# Editing a minibinder against 3-oxo-tetronate 4-phosphate decarboxylase

Target, from *Escherichia coli*: MSDFAKVEQSLREEMTRIASSFFQRGYATGSAGNLSLLLPDGNLLATPTGSCLGNLDPQRLSKVAADGEWLSGDKPSKEVLFHLALYRNNPRCKAVVHLHSTWSTALSCLQGLDSSNVIRPFTPYVVMRMGNVPLVPYYRPGDKRIAQDLAELAADNQAFLLANHGPVVCGESLQEAANNMEELEETAKLIFILGDRPIRYLTAGEIAELRS

Starting minibinder, 94 residues: HRLSFAELLRRIRRFVSDPELAARFDRFAARNRGSDDDDLYERLQRVLAVLDLRAARARRGGDDDAEVALRFDNLIATLLMVYDDDDDDWDDDN

This is the structural model for those sequences.
Amino acid sequence: MSDFAKVEQSLREEMTRIASSFFQRGYATGSAGNLSLLLPDGNLLATPTGSCLGNLDPQRLSKVAADGEWLSGDKPSKEVLFHLALYRNNPRCKAVVHLHSTWSTALSCLQGLDSSNVIRPFTPYVVMRMGNVPLVPYYRPGDKRIAQDLAELAADNQAFLLANHGPVVCGESLQEAANNMEELEETAKLIFILGDRPIRYLTAGEIAELRS
Amino acid sequence: HRLSFAELLRRIRRFVSDPELAARFDRFAARNRGSDDDDLYERLQRVLAVLDLRAARARRGGDDDAEVALRFDNLIATLLMVYDDDDDDWDDDN
Repeated sequence: MSDFAKVEQSLREEMTRIASSFFQRGYATGSAGNLSLLLPDGNLLATPTGSCLGNLDPQRLSKVAADGEWLSGDKPSKEVLFHLALYRNNPRCKAVVHLHSTWSTALSCLQGLDSSNVIRPFTPYVVMRMGNVPLVPYYRPGDKRIAQDLAELAADNQAFLLANHGPVVCGESLQEAANNMEELEETAKLIFILGDRPIRYLTAGEIAELRS
Repeated sequence: HRLSFAELLRRIRRFVSDPELAARFDRFAARNRGSDDDDLYERLQRVLAVLDLRAARARRGGDDDAEVALRFDNLIATLLMVYDDDDDDWDDDN
């Protein structure tokens, strides 16, 4: 039994547990959302097309080459194209989480967002975990231009909001990407809880201290 | 003054280092040299701007030439993956 095979099996089980946790906690419903991670052999492990995150089979997860070739398992999510764009264009990206989580998706539907960063910071943790969260413009579902927009943003960003669609988050591990997604979703929820109340935003100096 | 389609493609081509990618890009460029696709034109403008900006930052930072060349190849490979493929099946992933 090769060391790669043991690590791959562990990662398959980890993806299944993390996806199930998202589904059970209501971050994902139905067949919405997809996850991927880089394997030690340079291939991707990805959730299959049409799969329910709460009902993944670790042995049926999709294995995909770096060039997008489907290698084994069930057919990968068609959104894996924009996962590939992130891996190719951000070497720190070792895992990608995409959800249609309620609060982030609601945020993606608002007018007047700053497309360079949809979250003006009012807690330190979104800044520390993700920095800026740029907005990708709306395209019809399955439009490949999402992948190119992400490719152009990937070098400088770890989290993205797809307009009228939902969030995408990178991490150096699947657990880190999941933690970042949860922080993004909780921050989006806080935005709606706060509404139009006056907010004491972090100052530019306070933000700079967090990034140094 | 606005660059032609052909000039945009020629300027992007200068960033390609991998020979297989170069051959693929040259076939893509030949197919699109006379295009009037405004969406592709705007995309090529943005890609060129990103490449130019990254090149300027890499020179200032003293980045390793081989790593920089790979980053350019990766961005251009993604462009081809998106725009050099005629499969537009949308009915996946709800």

The site on the decarboxylase was mostly helical. Nonpolar target residues such as L81, A85 and A151 lay among polar and charged ones, including R88, N89, K144, R145, Q148, D149 and E152. In the starting binder, helix 3 supplied salt bridges, helix 4 lay across the nonpolar patch, and the acidic helix 5 reached toward nearby lysines.

All structures and outcomes here were computed, and none was measured in an experiment. Each design applied several edits to the best design so far, called the template, so explanations for individual edits are inferences. Residues belong to the binder unless marked as the target's.

## Helices 3 and 4 along target Q148 and E152

Design 1 combined R43W, V50R and M81L. In helix 3, R43 had rested on target Q148 and formed salt bridges with target D149 and E152, while V50 had touched target E152. M81, in helix 4, had lain against target L81.

The design was predicted to be strongly affinity-lowering and was dropped. It could not be placed reliably on the target, leaving no new contacts to inspect. Tryptophan cannot replace arginine's charge beside two carboxylates, which was one plausible cause.

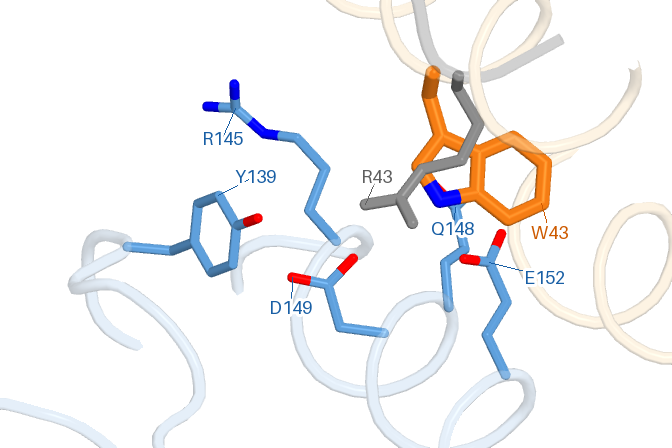
R43W near target Q148, D149 and E152, with the old side chain in gray, the new one in orange and target residues in blue. Only one of the repeated predictions is pictured each time, with dashes for its possible hydrogen bonds; a bond that most other predictions lack is treated as absent in the text.

Design 2 made L75F in helix 4, with D86E and D91L in helix 5. L75 had contacted target A151 and E152, and its backbone had hydrogen-bonded to target N89. D86 had no lasting partner, and D91 had only grazed target K78.

In terms of predicted binding, this was an improvement, and it became the template. F75 kept the packing partners without the hydrogen bond, and neither helix 5 residue gained a contact. Elsewhere, D85 lost its salt bridge to target K144. The broader ring may have covered target A151 and the aliphatic part of target E152 more fully.

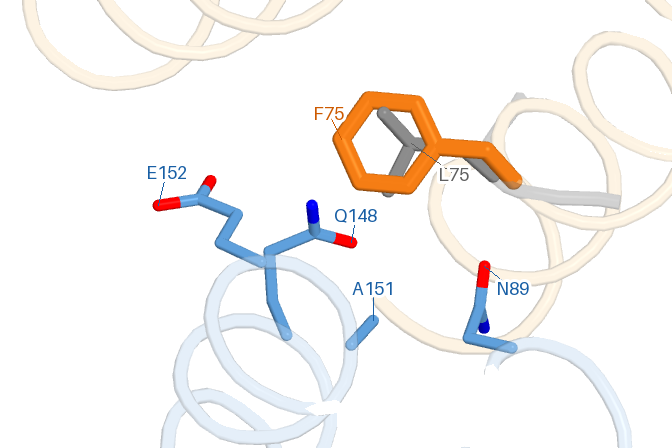
L75F with target N89, Q148, A151 and E152.

Design 3 changed helix 4 with F75H, M81I and V82S. F75 had covered target A151 and E152, M81 had met target L81 and L84, and V82 had sat among target K144, A147 and Q148.

The short version was that much worse binding was expected, so the template stayed. No dependable bound structure emerged. Histidine and serine probably made the packing face too polar, and branched isoleucine may have lacked methionine's reach.

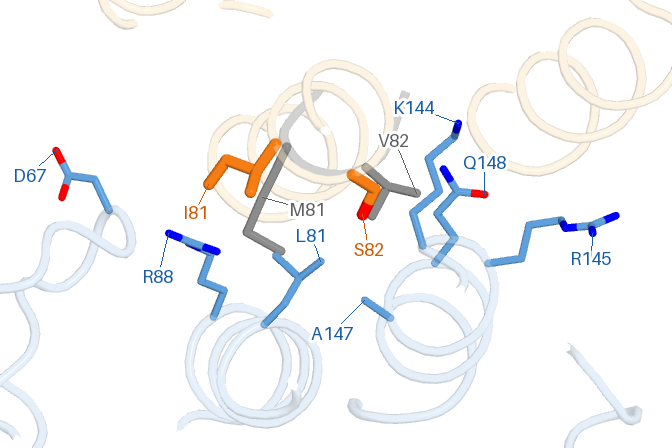
V82S and M81I with target L81, K144, A147 and Q148.

## The flanks at target R88, K144 and R145

Design 4 introduced D39E, A77F and D88T, in helices 3, 4 and 5 respectively. D39 had formed a salt bridge with target R145, A77 had scarcely reached target R88, and D88 had made no regular contact.

With these edits, affinity was expected to increase slightly, and all three were carried forward. E39 kept the salt bridge and also lay along target R145. F77 rested against target D67 and R88, N74 gained a hydrogen bond to that arginine, and T88 remained unengaged. Added packing probably helped, since an aromatic ring suits arginine's flat, charged end, although L79 lost its backbone hydrogen bond to target Q148.

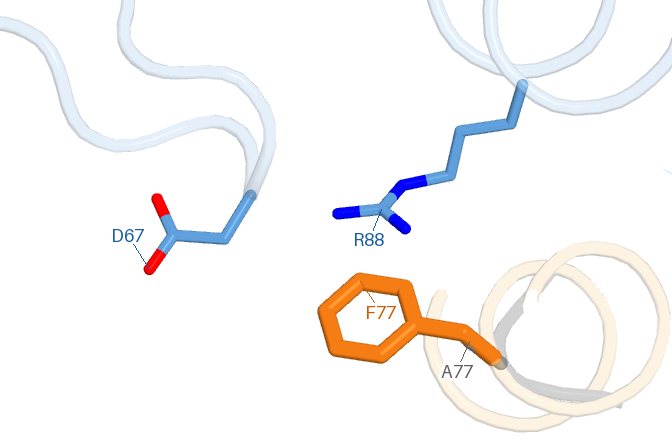
A77F beside target D67 and R88.

Design 5 carried R14G in helix 1, L70R in helix 4, and D87L and D89A in helix 5. D87 had brushed target K144, and the others had no persistent contact in the template.

Predicted binding went up slightly, making this the new template. None of the new side chains held a target contact. However, L79 regained its backbone hydrogen bond and packed against target Q148, and T88 settled onto target K144. Any benefit seemed indirect, perhaps from reduced charge crowding in helix 5.

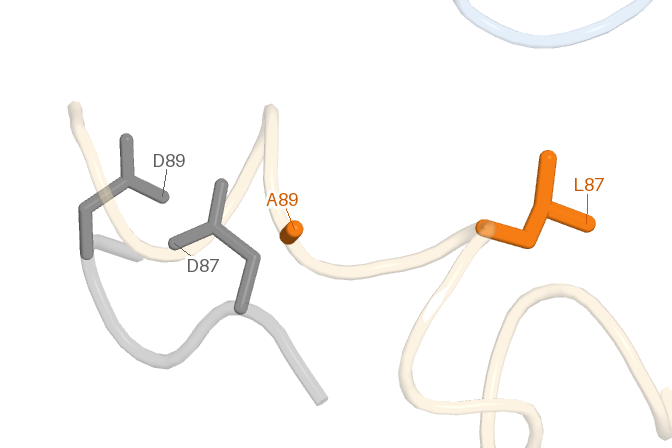
D87L and D89A, with the old binder laid onto the new pose and no target residue near enough to draw.

## Helix 4 and its neighbours around target A85 to N89

Design 6 tried R43D, T78Q and M81I. R43 had paired with target D149 and E152, touched target Q148 and hydrogen-bonded to target Y139. T78 had fitted against target A85 and A151 while hydrogen-bonding to target N89. M81 had contacted target L81 and L84.

Predicted affinity was classed as severely compromised, and the edits were discarded. The binder had no trustworthy placement. Aspartate would likely be repelled by the two target acids, and glutamine may have been too long for the space by the alanines.

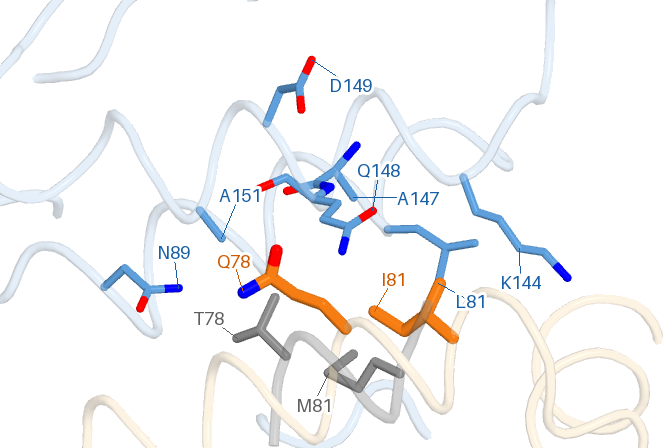
T78Q and M81I with target L81, N89, A147 and A151.

Design 7 restored three starting residues through F75L, F77A and T88D. F75 had lain on target A151 and E152, F77 on target D67 and R88, and T88 on target K144.

The prediction marked this design as strongly affinity-lowering, and the template was kept. L75 recovered the backbone hydrogen bond to target N89, and D88 formed a salt bridge with target K144. A77 touched only target R88, to which N74 no longer hydrogen-bonded. The new polar contacts apparently could not compensate for removing both rings.

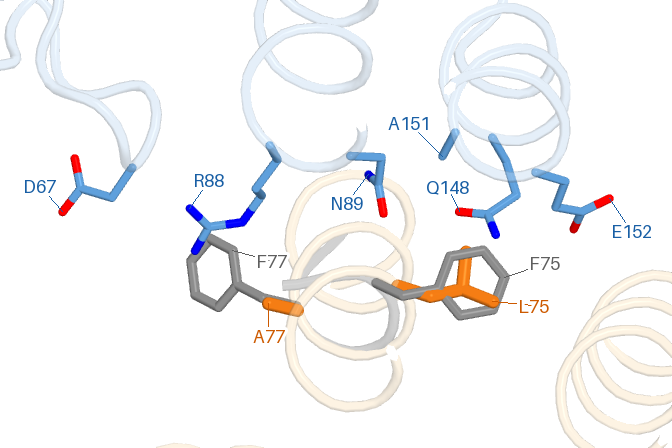
F75L and F77A with target D67, R88, N89, A151 and E152.

## The rim near target D67 and G68

Design 8 combined R10E in helix 1, G34D in a loop, Q45G in helix 3 and F77Y. Only F77 had made steady contacts, with target D67 and R88.

For modelled binding, this was neither a gain nor a loss, and the template stood. Y77 preserved the packing and added a hydrogen bond to the backbone of target D67. That bond may have merely replaced bonds to water, or been offset by the other edits.

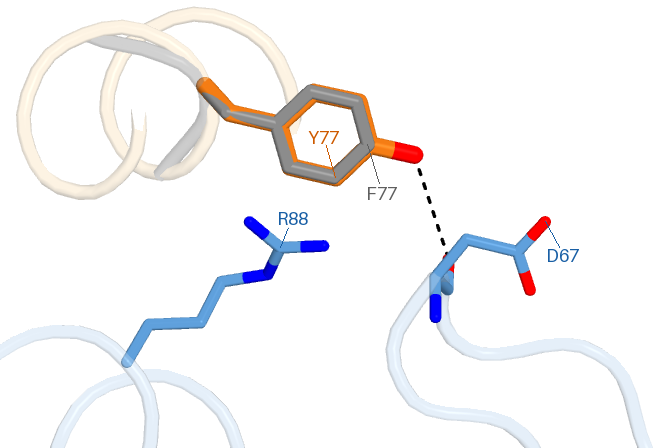
F77Y beside target D67 and R88.

Design 9 made E20A in helix 2, V68A in helix 4, and T88V and A89S in helix 5. T88 had leaned on target K144, while the rest had no regular partners.

In short, no real change in binding was predicted, and the edits were not adopted. V88 contacted target G68 instead, and W90 gained packing and a backbone hydrogen bond with target K75. Helix 5 seemed able to exchange partners at little cost.

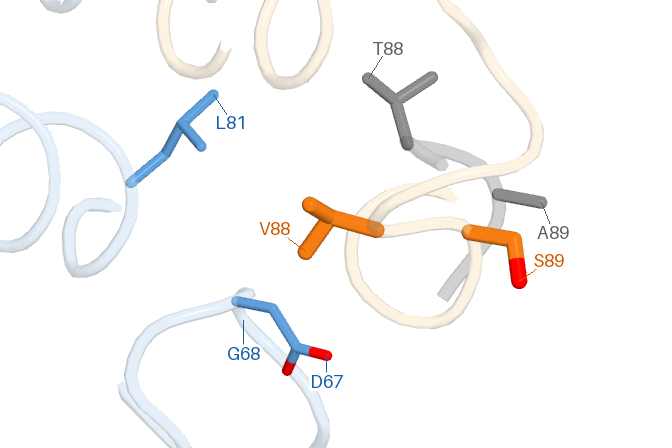
T88V and A89S near target D67, G68 and L81, with the old binder laid onto the new pose.

Design 10 repeated G34D, Q45G and F77Y alongside D92N in helix 5. G34 and Q45 had been unengaged, F77 had touched target D67 and R88, and D92 had formed a salt bridge with target K144.

Given these edits, affinity was expected to stay about the same, and the template was retained. Y77 again bonded to the backbone of target D67, while N92 had no stable partner. The lost salt bridge therefore looked dispensable, at least in this combination.

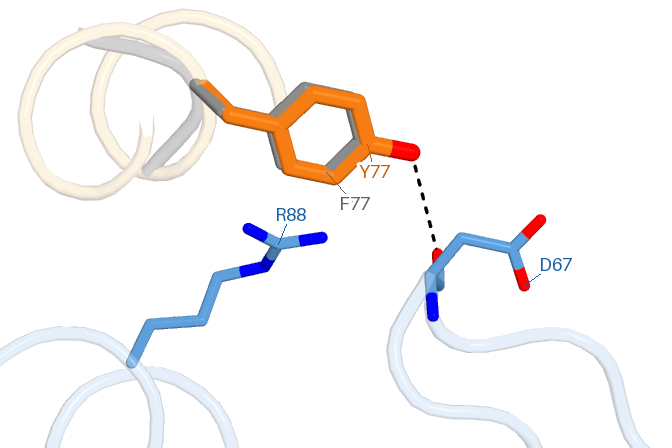
F77Y in design 10, with target D67 and R88.

## The face spanning target L81 and K144 to E152

Design 11 brought together M81L, V82Y, Y83V and D92Q. M81 had met target L81 and L84, and V82 had nestled against target K144, A147 and Q148. Y83 had touched target Q148, and D92 had paired with target K144.

Computed binding went down sharply, and the design was set aside. Binder L81 reached only target L84, and V83 and Q92 had no steady contacts. Y82 packed among target L81, K144 and A147 and hydrogen-bonded to that leucine's backbone. R43 lost its salt bridge to target D149 and approached the like-charged target R145. The bulky tyrosine may have shifted the binder out of register.

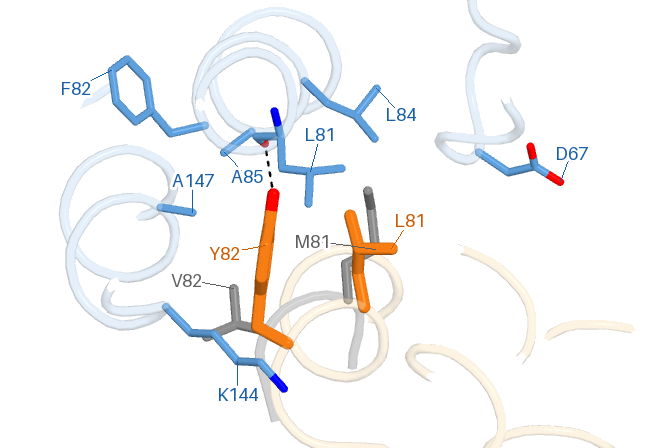
V82Y and M81L with target L81, L84, K144 and A147.

Design 12 made R43K and V47H in helix 3, with T88E and W90Y in helix 5. R43 had engaged target Y139, Q148, D149 and E152, and V47 had skimmed target Q148 and E152. T88 had touched target K144, and W90 target G68.

Its predicted affinity fell in the severely compromised class, leaving the template unchanged. K43 kept target Y139 and Q148 but made neither salt bridge. H47 hydrogen-bonded to target Q148 and E152, while L79 lost hold of target Q148. E88 paired with target K144, and Y90 only brushed target D67 and E69. Positive charge alone seemed insufficient at position 43, where arginine's branched tip could span both acids.

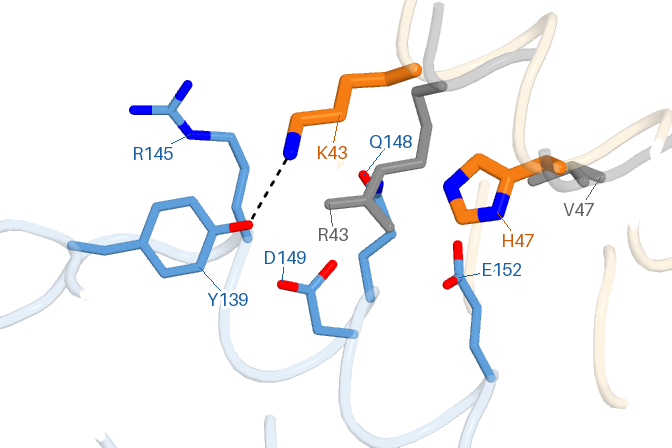
R43K and V47H with target Y139, Q148, D149 and E152.

Design 13 combined E39T and R46G in helix 3 with N74Q and L79Y in helix 4. E39 had paired with target R145, and R46 had lightly touched target E152. N74 and L79 had packed and hydrogen-bonded with target R88 and Q148 respectively.

This design was predicted to be strongly affinity-lowering and was not kept. Q74 and Y79 preserved their predecessors' contacts and G46 remained marginal, but T39 lost the salt bridge. R43 also lost its pairing with target E152 and lay close to target R145. Disturbed charge pairing was a likely cause, and glycine may have loosened helix 3.

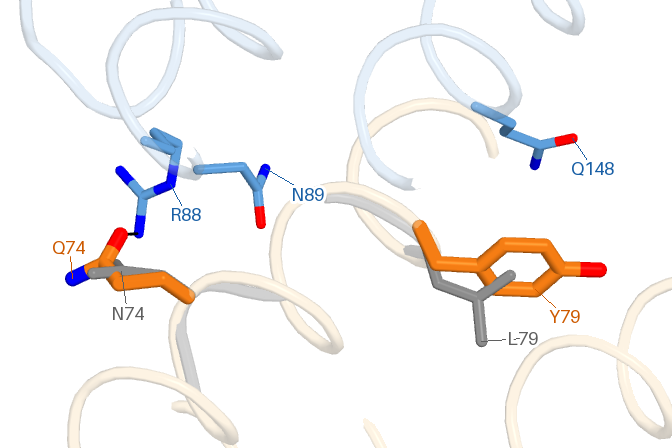
N74Q and L79Y with target R88, N89 and Q148.

Design 14 applied E39D and R54W in helix 3, plus F75L. E39 had packed and paired with target R145. R54 had hydrogen-bonded to the backbone of target A151 and E152, the residues beneath F75.

In terms of predicted binding, this was a step backward from the template. D39 kept only the salt bridge, W54 hardly reached target E152 and A155, and L75 kept its packing partners while regaining the backbone bond to target N89. Losing the arginine's hydrogen bonds and the ring at position 75 could both have contributed.

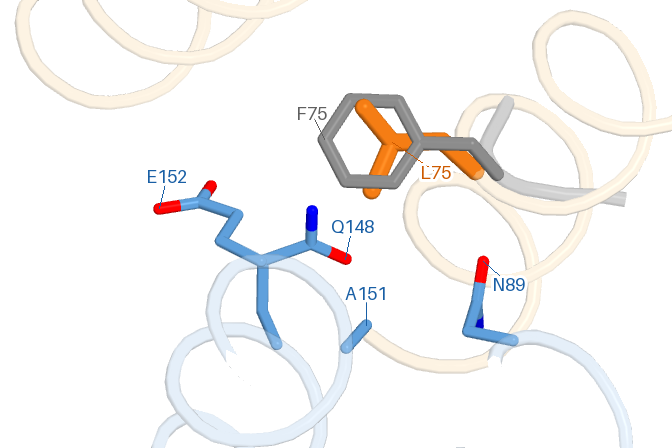
F75L with target N89, Q148, A151 and E152.

## The interface as a whole

Design 5 was the best overall and was predicted to bind far better than the start. It carried R14G, D39E, L70R, L75F, A77F, D86E, D87L, D88T, D89A and D91L.

Final sequence: HRLSFAELLRRIRGFVSDPELAARFDRFAARNRGSDDDELYERLQRVLAVLDLRAARARRGGDDDAEVARRFDNFIFTLLMVYDDELTAWLDDN

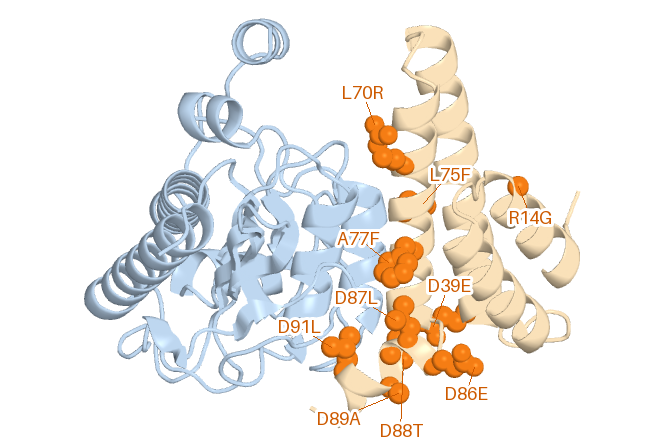
The whole final complex, with the target in pale blue, the binder in pale orange and side chains that differ from the start as orange spheres.

Although no edit was tested alone, the predictions favored a closely fitted, largely nonpolar face on helix 4. This meant phenylalanine at 75 over target A151 and E152, and phenylalanine or tyrosine at 77 against target D67 and R88. They also favored keeping compact T78 and V82 and flexible M81, supported by N74, L79 and Y83.

On helix 3, they favored complementary charges: glutamate at 39 for target R145 and arginine at 43 for target D149 and E152. R54 bonded to the target backbone, and the unedited R57 paired with target D156. Helix 5 appeared more tolerant.

The predictions argued against combinations that replaced R43 or M81, removed the phenylalanine at 75, or put serine or tyrosine at 82. Extra hydrogen bonds or salt bridges elsewhere did not rescue designs that disturbed this central packing and charge pairing.